# An antibody Fv against a gammaproteobacterial thioesterase

The starting design was an antibody Fv seated on a patch formed mostly by loops of a thioesterase from unclassified Gammaproteobacteria.

Target: MGDPRTDLQNKIRGAIPISEAMQFSIEELGPLSIMVRAPLAPNVNIHGTGFAGSIYSIAVLAGWGLSMHIMDQLDMNGELVVSRAEIKYRAPVTGSIECRAVVGDAESREFQDNFNDTGKGRLSLTIEVGDAPQAVLSGTFYAVAKS

Starting design: VH: DVQLQESGPSLVKPSQTLSLTCSVTGDPSSINLLSWIRKFPGNRLEYMGYVSYAGYAYYNPSLKSRISITRDTSKNQYYLDLNSVTTEDTATYYCANADFDYWGQGTLVTVSA VL: DIVLTQSPATLSVTPGNSVSLSCRASQSDDLLIHWYQQKSHESPRLLIKYDSKLESGIPSRFRGRGRGTRFRLSINSVETEDFGMYFCQQISLLPFTFGGGTKLEIK

Backbone model:
């Protein structure tokens, strides 16, 4: 009966101490979607907008968190790593840092099937920061079976 | 909601400093940075610069040697100083918040002998 | 500086008809644009943020679109209150420059 959103947030906060300094929170969590928020204040740059390093980190945590959530739903017993990420900054983030990611049903099935067949599953995510979006992270996340 | 209001002289002589104040009411804590924009006769808009909550400022390079944007946190006020004005600085001056969804009503400043 | 070229400079329209206003950036792809309406003796009113996001309280007849360096503001079934100046602004690269404006007028 636990809230999977709260459980995932606590797991990330416990495992990744810098996420507490950024005040990372999971605001929405669907079966194949996530929205993560961090306030501007602890993540502000010299110009009063979002610090690029924080934006990147929060976006990666959104992708990592969604990938973990999908693994939990599919009973995939593995370790999750980020192998590649690229971010493009399109405009300053002037309010809360809000990161969204969505995975399609076919991609989720392929992720699970490859993991079951080979011991590795791959998920390529696009994480959008802000409504514009003001930044876009393209990341590759691997689940590797525990042996 | 936040309200922004420009104030200052409506007439400034050439070679003097134009000094304007933007006063913030309603929800002043929602202002993370404050921008100044001006509109010339003929409907041309120019982004002048901003100052952040921490006091760091950006100035449009076209104005860099003449412009200063500052704030007073105790008064919830933001200031624009433009030095050595000419008749070409005649414009309506606006302040706006970071997201540009709140603007002051604007103040017309005429530079004339 | 990014130059925004708005066209046409003046657009005459009969109320009830639809219009489309153009804003073109001089260089740099992947820019984000705000659109404003400004009536005589008023401050600019934000209509569309980030190319296509309708600002709260703005009628749905306003629609923004864009990609790369080319952006458009559409007004479906123009109403008499829509006449005035329209400006685009890029908010990606400082200074956050404005277009020269399009005047929307009756007829």
């Amino acid at each position: 009966m636990g809230d999977p959103r709260t459980d995932l947030q606590n797991k990330i906060r416990g495992a990744i101490p810098i996420s507490e300094a950024m005040q990372f929170s999971i605001e929405e969590l669907g079966p194949l979607s996530i929205m993560v928020r961090a306030p501007l204040a602890p993540n502000v740059n010299i110009h009063g907008t979002g610090f690029a390093g924080s934006i990147y980190s929060i976006a990666v945590l959104a992708g990592w968190g969604l990938s973990m959530h999908i693994m939990d739903q599919l009973d995939m017993n593995g370790e999750l790593v980020v192998s590649r990420a690229e971010i493009k900054y399109r405009a300053p983030v002037t309010g809360s840092i809000e990161c969204r990611a969505v995975v399609g049903d076919a991609e989720s099935r392929e992720f699970q099937d490859n993991f079951n067949d080979t011991g590795k599953g791959r998920l390529s995510l696009t994480i959008e920061v802000g409504d514009a979006p003001q930044a876009v992270l393209s990341g590759t996340f691997y689940a590797v079976a525990k042996s | 909601d936040v309200q922004l209001q420009e104030s200052g002289p409506s007439l400034v002589k050439p070679s003097q400093t134009l000094s304007l104040t933007c006063s913030v009411t309603g929800d002043p804590s929602s202002i993370n940075l404050l921008s100044w924009i001006r509109k010339f006769p003929g409907n041309r808009l120019e982004y002048m610069g901003y100052v952040s909550y921490a006091g760091y400022a950006y100035y449009n390079p076209s104005l860099k040697s003449r412009i200063s944007i500052t704030r007073d946190t105790s008064k919830n006020q933001y200031y624009l100083d433009l030095n050595s004005v000419t008749t070409e600085d005649t414009a309506t001056y606006y302040c706006a918040n970071a997201d540009f969804d709140y603007w002051g009503q604007g103040t017309l400043v005429t530079v004339s002998a | 500086d990014i130059v925004l070229t708005q066209s046409p400079a003046t657009l005459s329209v009969t109320p009830g008809n639809s219009v489309s206003l153009s804003c073109r950036a001089s260089q740099s792809d992947d820019l984000l644009i705000h659109w404003y309406q400004q009536k005589s003796h008023e401050s600019p009113r934000l209509l569309i943020k980030y190319d296509s996001k309708l600002e709260s309280g703005i009628p749905s007849r306003f629609r923004g679109r864009g990609r790369g360096t080319r952006f458009r503001l559409s007004i479906n079934s123009v109403e008499t209150e829509d006449f005035g100046m329209y400006f685009c602004q890029q908010i990606s690269l400082l200074p956050f420059t404005f277009g020269g404006g399009t005047k929307l007028e009756i007829k």

All structures and outcomes here were predicted by computation, and experiments might show something different. The prefixes H: and L: mark the binder's heavy and light chains, each numbered sequentially; residues without a prefix belong to the target.

In CDR-H2, H:Tyr50 and H:Ser52 lay against His47, the tyrosine also hydrogen-bonding to it, while H:Tyr56 rested on Ile46. Thr94 received a backbone hydrogen bond from H:Asn32, which also touched Leu40, and was met by H:Ala98 and H:Asp99 of CDR-H3. The light chain spanned the basic pair Lys88 and Arg90 and the stretch from Asp131 to Gln134. This design was the first template, the running best on which each step was made and against which it was judged.

## Step 1: L:L32N

Asparagine replaced L:Leu32 of CDR-L1, which had nestled against Arg90 and Ala132. The variant was far inferior by the score and could not be placed on the target with confidence. Leucine probably suited the alanine methyl and the aliphatic stem of arginine, surfaces that offer little to a polar amide.

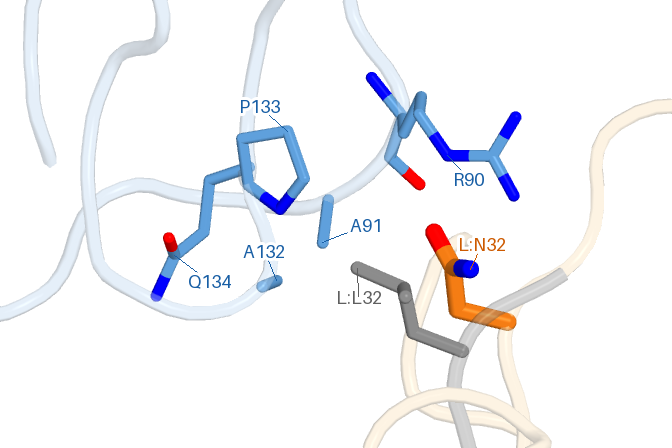
L:L32N, with the old side chain in gray, the new one in orange and target residues, including Arg90 and Ala132, in blue. These views use one predicted model apiece and draw its polar contacts as dashes; the discussion ignores those that don't recur across predictions.

## Step 2: L:L32K

The same leucine, lying against Arg90 and Ala132, was changed to lysine. By the score this was greatly inferior, and again no reliable pose emerged. A positive charge beside Arg90 may have hurt, but the simplest reading of both substitutions was that this site preferred a nonpolar side chain.

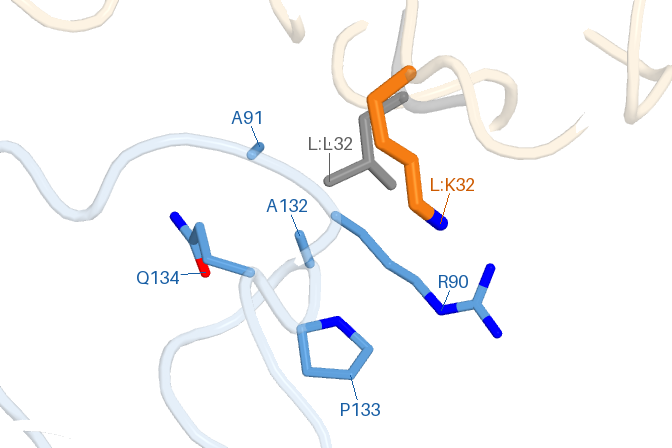
L:L32K beside Arg90, Ala132 and Gln134.

## Step 3: L:D30T

L:Asp30 of CDR-L1, which formed salt bridges with Lys88 and Arg90, became threonine. The score was essentially unchanged, and the template was kept. Threonine only grazed Arg90, while several heavy-chain contacts rearranged around His47 and Thr94. The salt bridges apparently contributed little overall, as can happen when water competes for charged groups.

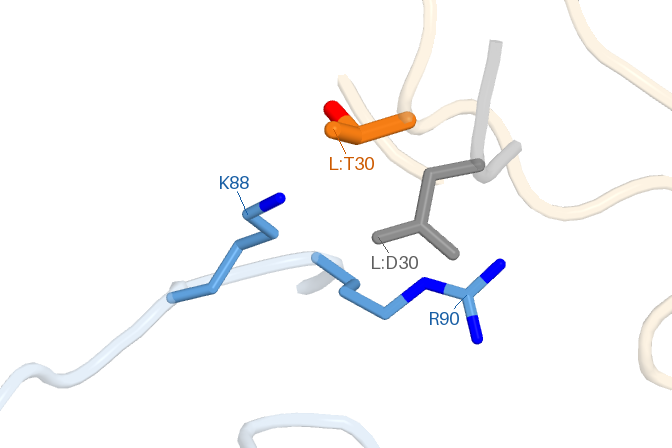
L:D30T with Lys88 and Arg90.

## Step 4: L:Y50G

In CDR-L2, L:Tyr50 covered Ala132 and Gln134 and hydrogen-bonded to the latter. Replacing it with glycine left the design about level by the score, so the template stood. Glycine scarcely reached Ala132, and H:Asp99 lost its bond to Thr94. New packing of H:Asn32 against Gly95 and H:Leu33 against Thr94 may have offset these losses.

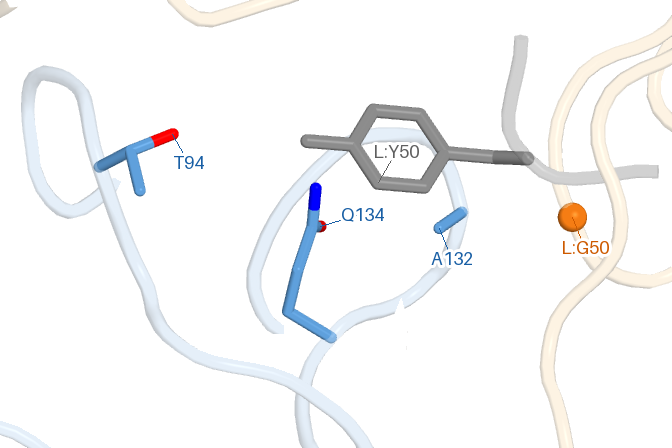
L:Y50G with Thr94, Ala132 and Gln134.

## Step 5: L:S92I

Isoleucine took the place of L:Ser92 in CDR-L3, a hydrogen-bond partner of the Arg90 backbone. The result was inferior by a wide margin, with no dependable placement on the target. Close approach to a main chain plausibly favored a small polar residue over a bulky, branched one without a hydroxyl.

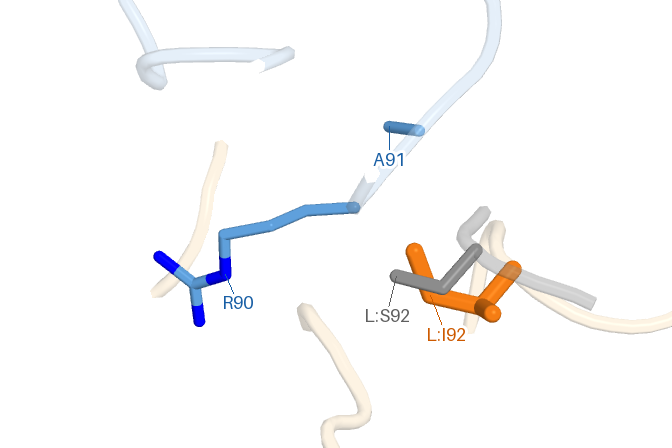
L:S92I next to Arg90 and Ala91.

## Step 6: H:Y56D

H:Tyr56, the CDR-H2 residue resting on Ile46, was exchanged for aspartate. This proved superior by the score and became the template. Aspartate lay against His47 and Gly48 and hydrogen-bonded to the Gly48 backbone. H:Tyr50 stopped packing against His47 and moved its bond to that residue's backbone, while Thr94 gained contact with H:Leu33 and lost its bond to H:Asp99. A carboxylate is a good acceptor for a backbone amide, which may account for the gain.

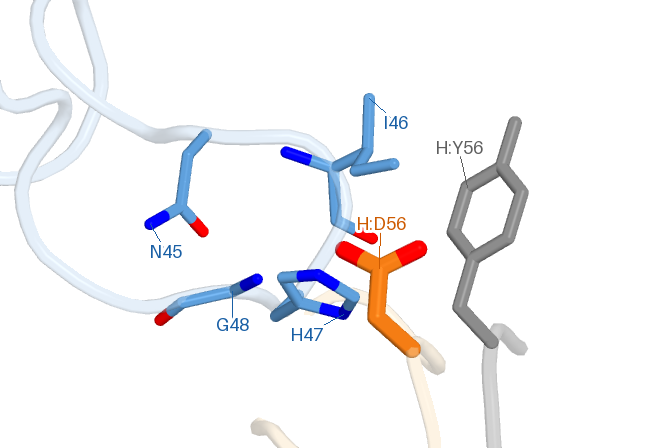
H:Y56D at the loop from Asn45 to Gly48.

## Step 7: H:D56Y/H:D99A/L:L94M

H:Asp56, which engaged His47 and Gly48, reverted to tyrosine. Alongside, H:Asp99, by now only brushing Thr94, became alanine, and L:Leu94 of CDR-L3, with no lasting target contact, became methionine. The combination was superior by the score, and all three substitutions were carried forward.

The restored tyrosine lay on Ile46 and His47, while the alanine remained marginal and the methionine found no steady partner. H:Tyr50 recovered its original hold on His47 and H:Asn32 met Gly48, although H:Leu33 left Thr94 and L:Lys53 lost its bond to the Asp131 backbone. Removing a poorly paired charge at H:Asp99 may have helped, but the contacts did not explain the gain, and no substitution could be credited alone.

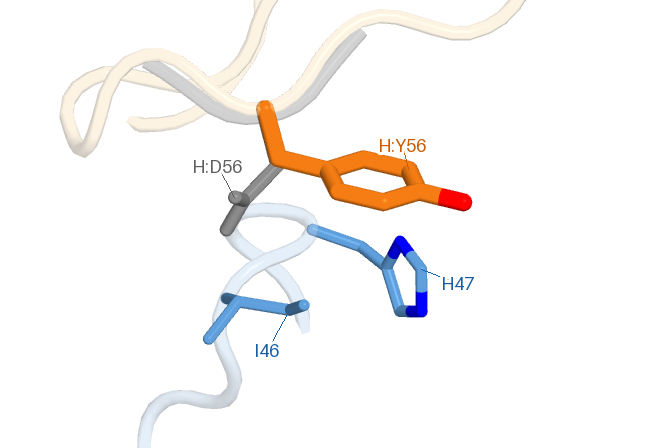
H:D56Y with Ile46 and His47, the old binder superposed on the new pose.

## Step 8: L:Y50S

Serine was substituted for L:Tyr50, which still touched Ala132 and hydrogen-bonded to Gln134. The design was inferior by the score. Serine kept contact with Ala132 but lost Gln134, and the pose shifted, taking H:Asn32 off Gly48. Since glycine had been tolerated here, loss of the ring was an incomplete explanation; the different template or the shift may have mattered.

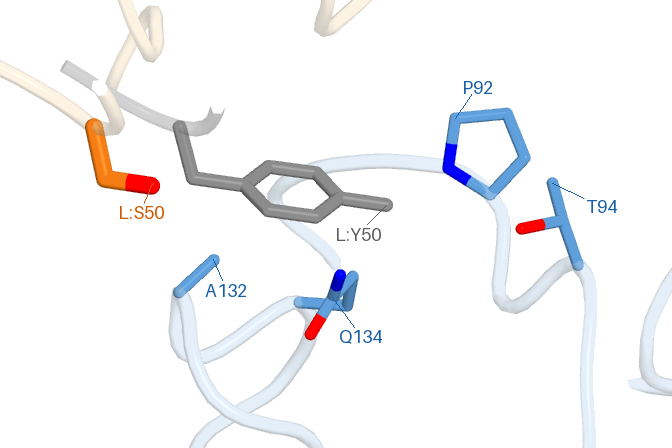
L:Y50S with Pro92, Thr94, Ala132 and Gln134.

## Step 9: L:D30P

In this template L:Asp30 touched Lys88 and formed a salt bridge with Arg90. Proline in its place was far inferior by the score, and retained only packing against Arg90. Threonine had given up the charge without penalty in the starting design, so proline's constraint on the CDR-L1 backbone seemed a likelier cause than the missing salt bridge alone.

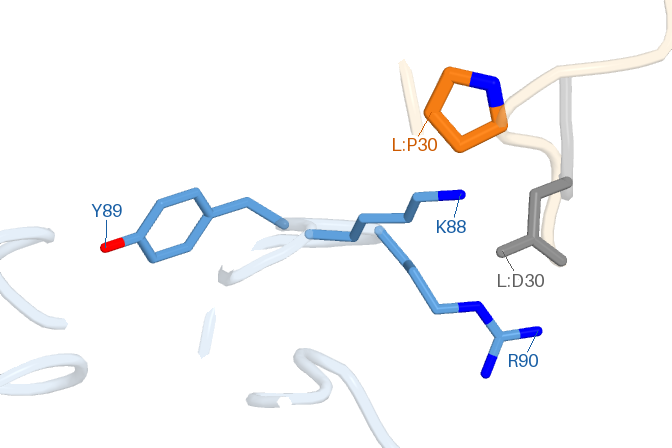
L:D30P alongside Lys88, Tyr89 and Arg90.

## Step 10: H:Y50L/H:S52D/H:Y56N

Three CDR-H2 residues surrounding His47 changed together. H:Tyr50 had hydrogen-bonded to the histidine, H:Ser52 had bonded to the Ile46 backbone, and H:Tyr56 had covered both target residues. With leucine, aspartate and asparagine in their places, the design was greatly inferior by the score, and its pose was uncertain. Losing both rings and the serine hydroxyl probably dismantled the seat for this loop, though the individual effects could not be separated.

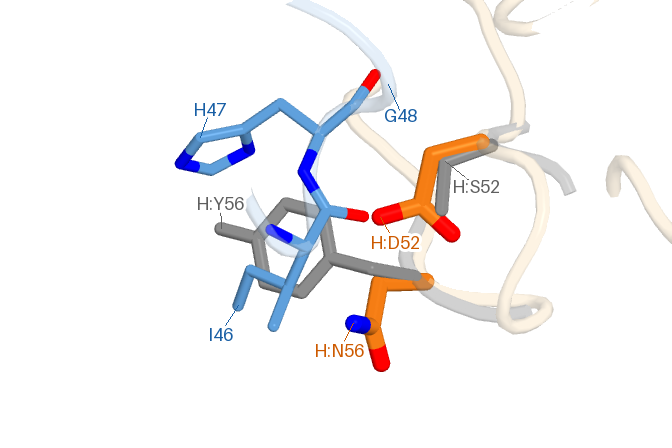
H:S52D and H:Y56N with Ile46, His47 and Gly48, the variant superposed on the earlier design's pose.

## Step 11: H:S30T/H:L33F/H:A98P

In CDR-H1, threonine replaced H:Ser30, which had no regular partner, and phenylalanine replaced H:Leu33, which skimmed His47, Gly48 and Thr49. In CDR-H3, proline replaced H:Ala98, which sat against Thr94. By the score, the variant was far inferior.

The Fv took a different pose, with phenylalanine on the target's Pro31, Leu32, Gln73 and Leu74, proline on its Leu32 and Asp105, and threonine just reaching Asp105. Added bulk or a stiffened loop may have spoiled the original fit, but no one substitution could be blamed.

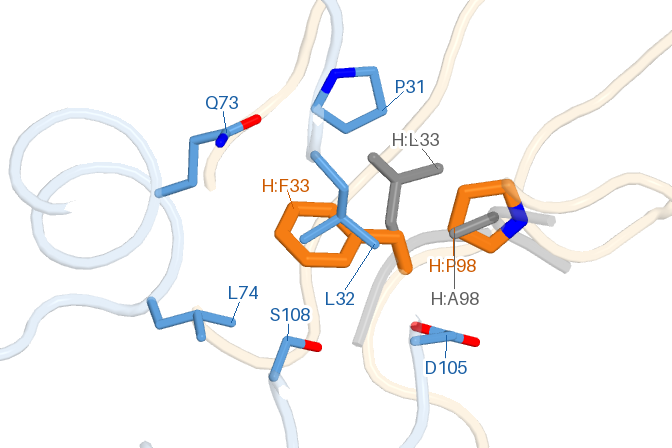
H:L33F and H:A98P with target residues including Pro31, Leu32, Leu74 and Asp105, the old binder superposed on the new pose.

## Step 12: H:S52N/H:A98S/L:I91V

H:Ser52, in contact with Ile46 and His47, became asparagine, and H:Ala98, against Thr94, became serine. L:Ile91 of CDR-L3, lightly touching Ala91 and Pro92, was shortened to valine. The set was much inferior to the template by the score.

Asparagine bonded to the backbone of Gly48 instead of Ile46, serine hardly met Thr94, and valine kept the same faint contacts. H:Asn32 gained a hold on Thr94, but H:Tyr50 switched its bond to the His47 backbone and L:Asp30 no longer packed against Arg90. The two enlarged side chains may have fitted poorly, although neither was tested alone.

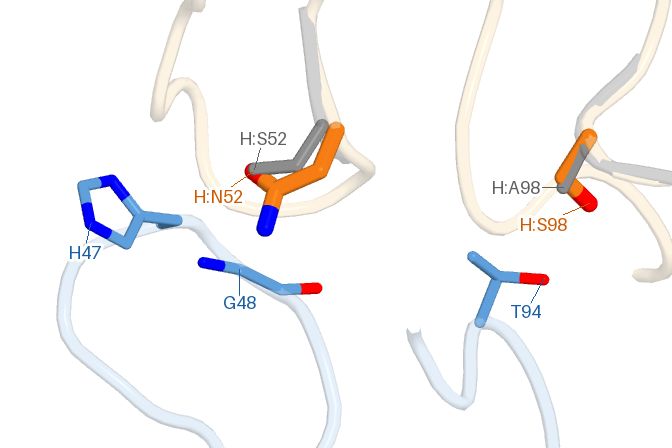
H:S52N and H:A98S with His47, Gly48 and Thr94, the old binder superposed on the new pose.

## Step 13: L:D30W

Tryptophan replaced L:Asp30, the partner of Lys88 and Arg90. The outcome was far inferior by the score. The new residue lay against Arg90 and hydrogen-bonded to it through its own backbone, but the salt bridge and Lys88 contact were gone. Read with threonine and proline, this suggested a position suited to small polar residues, though the charge might also have mattered more in this template.

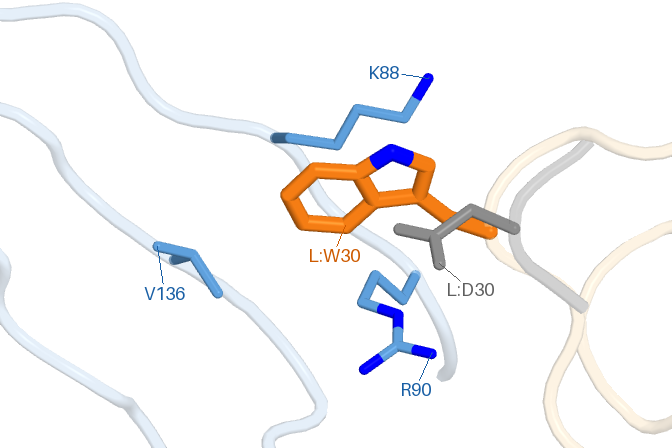
L:D30W with Lys88, Arg90 and Val136.

## Step 14: H:L33Q

H:Leu33 of CDR-H1, in glancing contact with His47, Gly48 and Thr49, was changed to glutamine. Superior by the score, this variant became the template. Glutamine formed a hydrogen bond to the His47 backbone. Its flexible, amide-tipped side chain probably satisfied a main-chain group to which leucine could offer nothing.

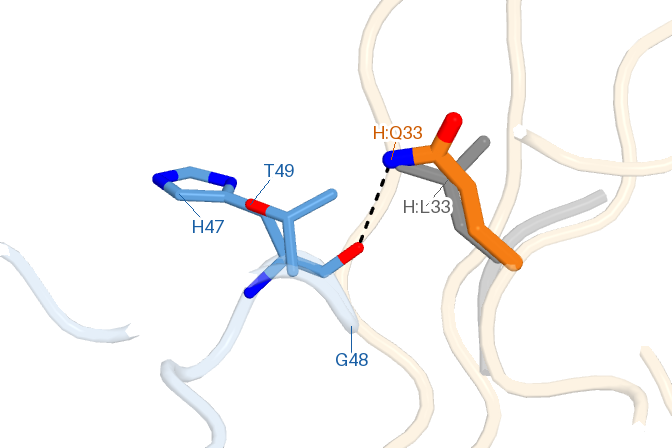
H:L33Q beside His47, Gly48 and Thr49.

## Step 15: H:N32V

The neighboring H:Asn32, which rested on Gly48, became valine. This was inferior by the score and was not retained. Valine kept the Gly48 contact and added one to Leu40, so the contacts did not explain the decline. A branched nonpolar residue may have been less compatible with the shape or hydration of CDR-H1.

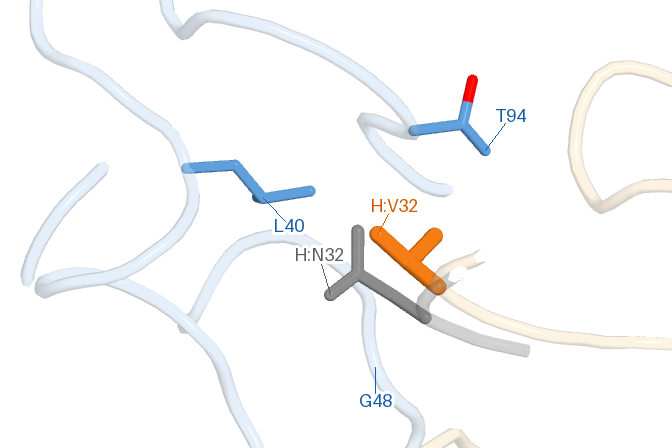
H:N32V with Leu40, Gly48 and Thr94.

## The resulting design

The best design was that of step 14: VH: DVQLQESGPSLVKPSQTLSLTCSVTGDPSSINQLSWIRKFPGNRLEYMGYVSYAGYAYYNPSLKSRISITRDTSKNQYYLDLNSVTTEDTATYYCANAAFDYWGQGTLVTVSA VL: DIVLTQSPATLSVTPGNSVSLSCRASQSDDLLIHWYQQKSHESPRLLIKYDSKLESGIPSRFRGRGRGTRFRLSINSVETEDFGMYFCQQISLMPFTFGGGTKLEIK

It differed from the start by H:L33Q/H:D99A/L:L94M and was far superior by the score, although its interface was predicted with only moderate confidence.

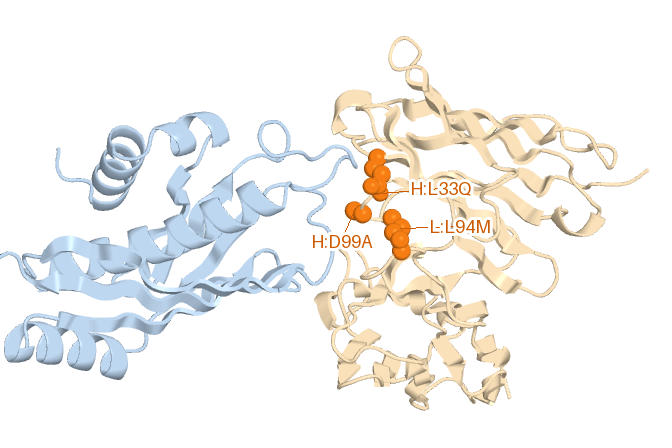
The whole final complex, with the target in pale blue, the binder in pale orange and side chains that differ from the start as orange spheres.

## What the target asked of a binder

At the loop from Ile46 to Gly48, the predictions favored aromatic packing combined with hydrogen bonds to the main chain. H:Tyr50 held His47, while H:Ser52 and H:Gln33 bonded to the backbones of Ile46 and His47. Position H:56 could contribute either way, through tyrosine packing or an aspartate hydrogen bond. Asparagine was preferred to valine at H:32. Against Thr94, the best design kept a small H:Ala98 and needed no acid at H:99.

Around Arg90 and Ala132, the predictions favored nonpolar leucine at L:32, serine at L:92 for the Arg90 backbone, and a small polar residue at L:30, where aspartate complemented Lys88 and Arg90. Tyrosine was the safer choice at L:50, though dispensable in the starting design.

They disfavored polar or charged replacements at L:32, branched bulk at L:92, proline or tryptophan at L:30, and wholesale replacement of the CDR-H2 contacts. Added hydrophobic contact was no guarantee of stronger predicted binding: both single substitutions that improved the design placed a polar side chain within reach of the backbone of His47 or Gly48.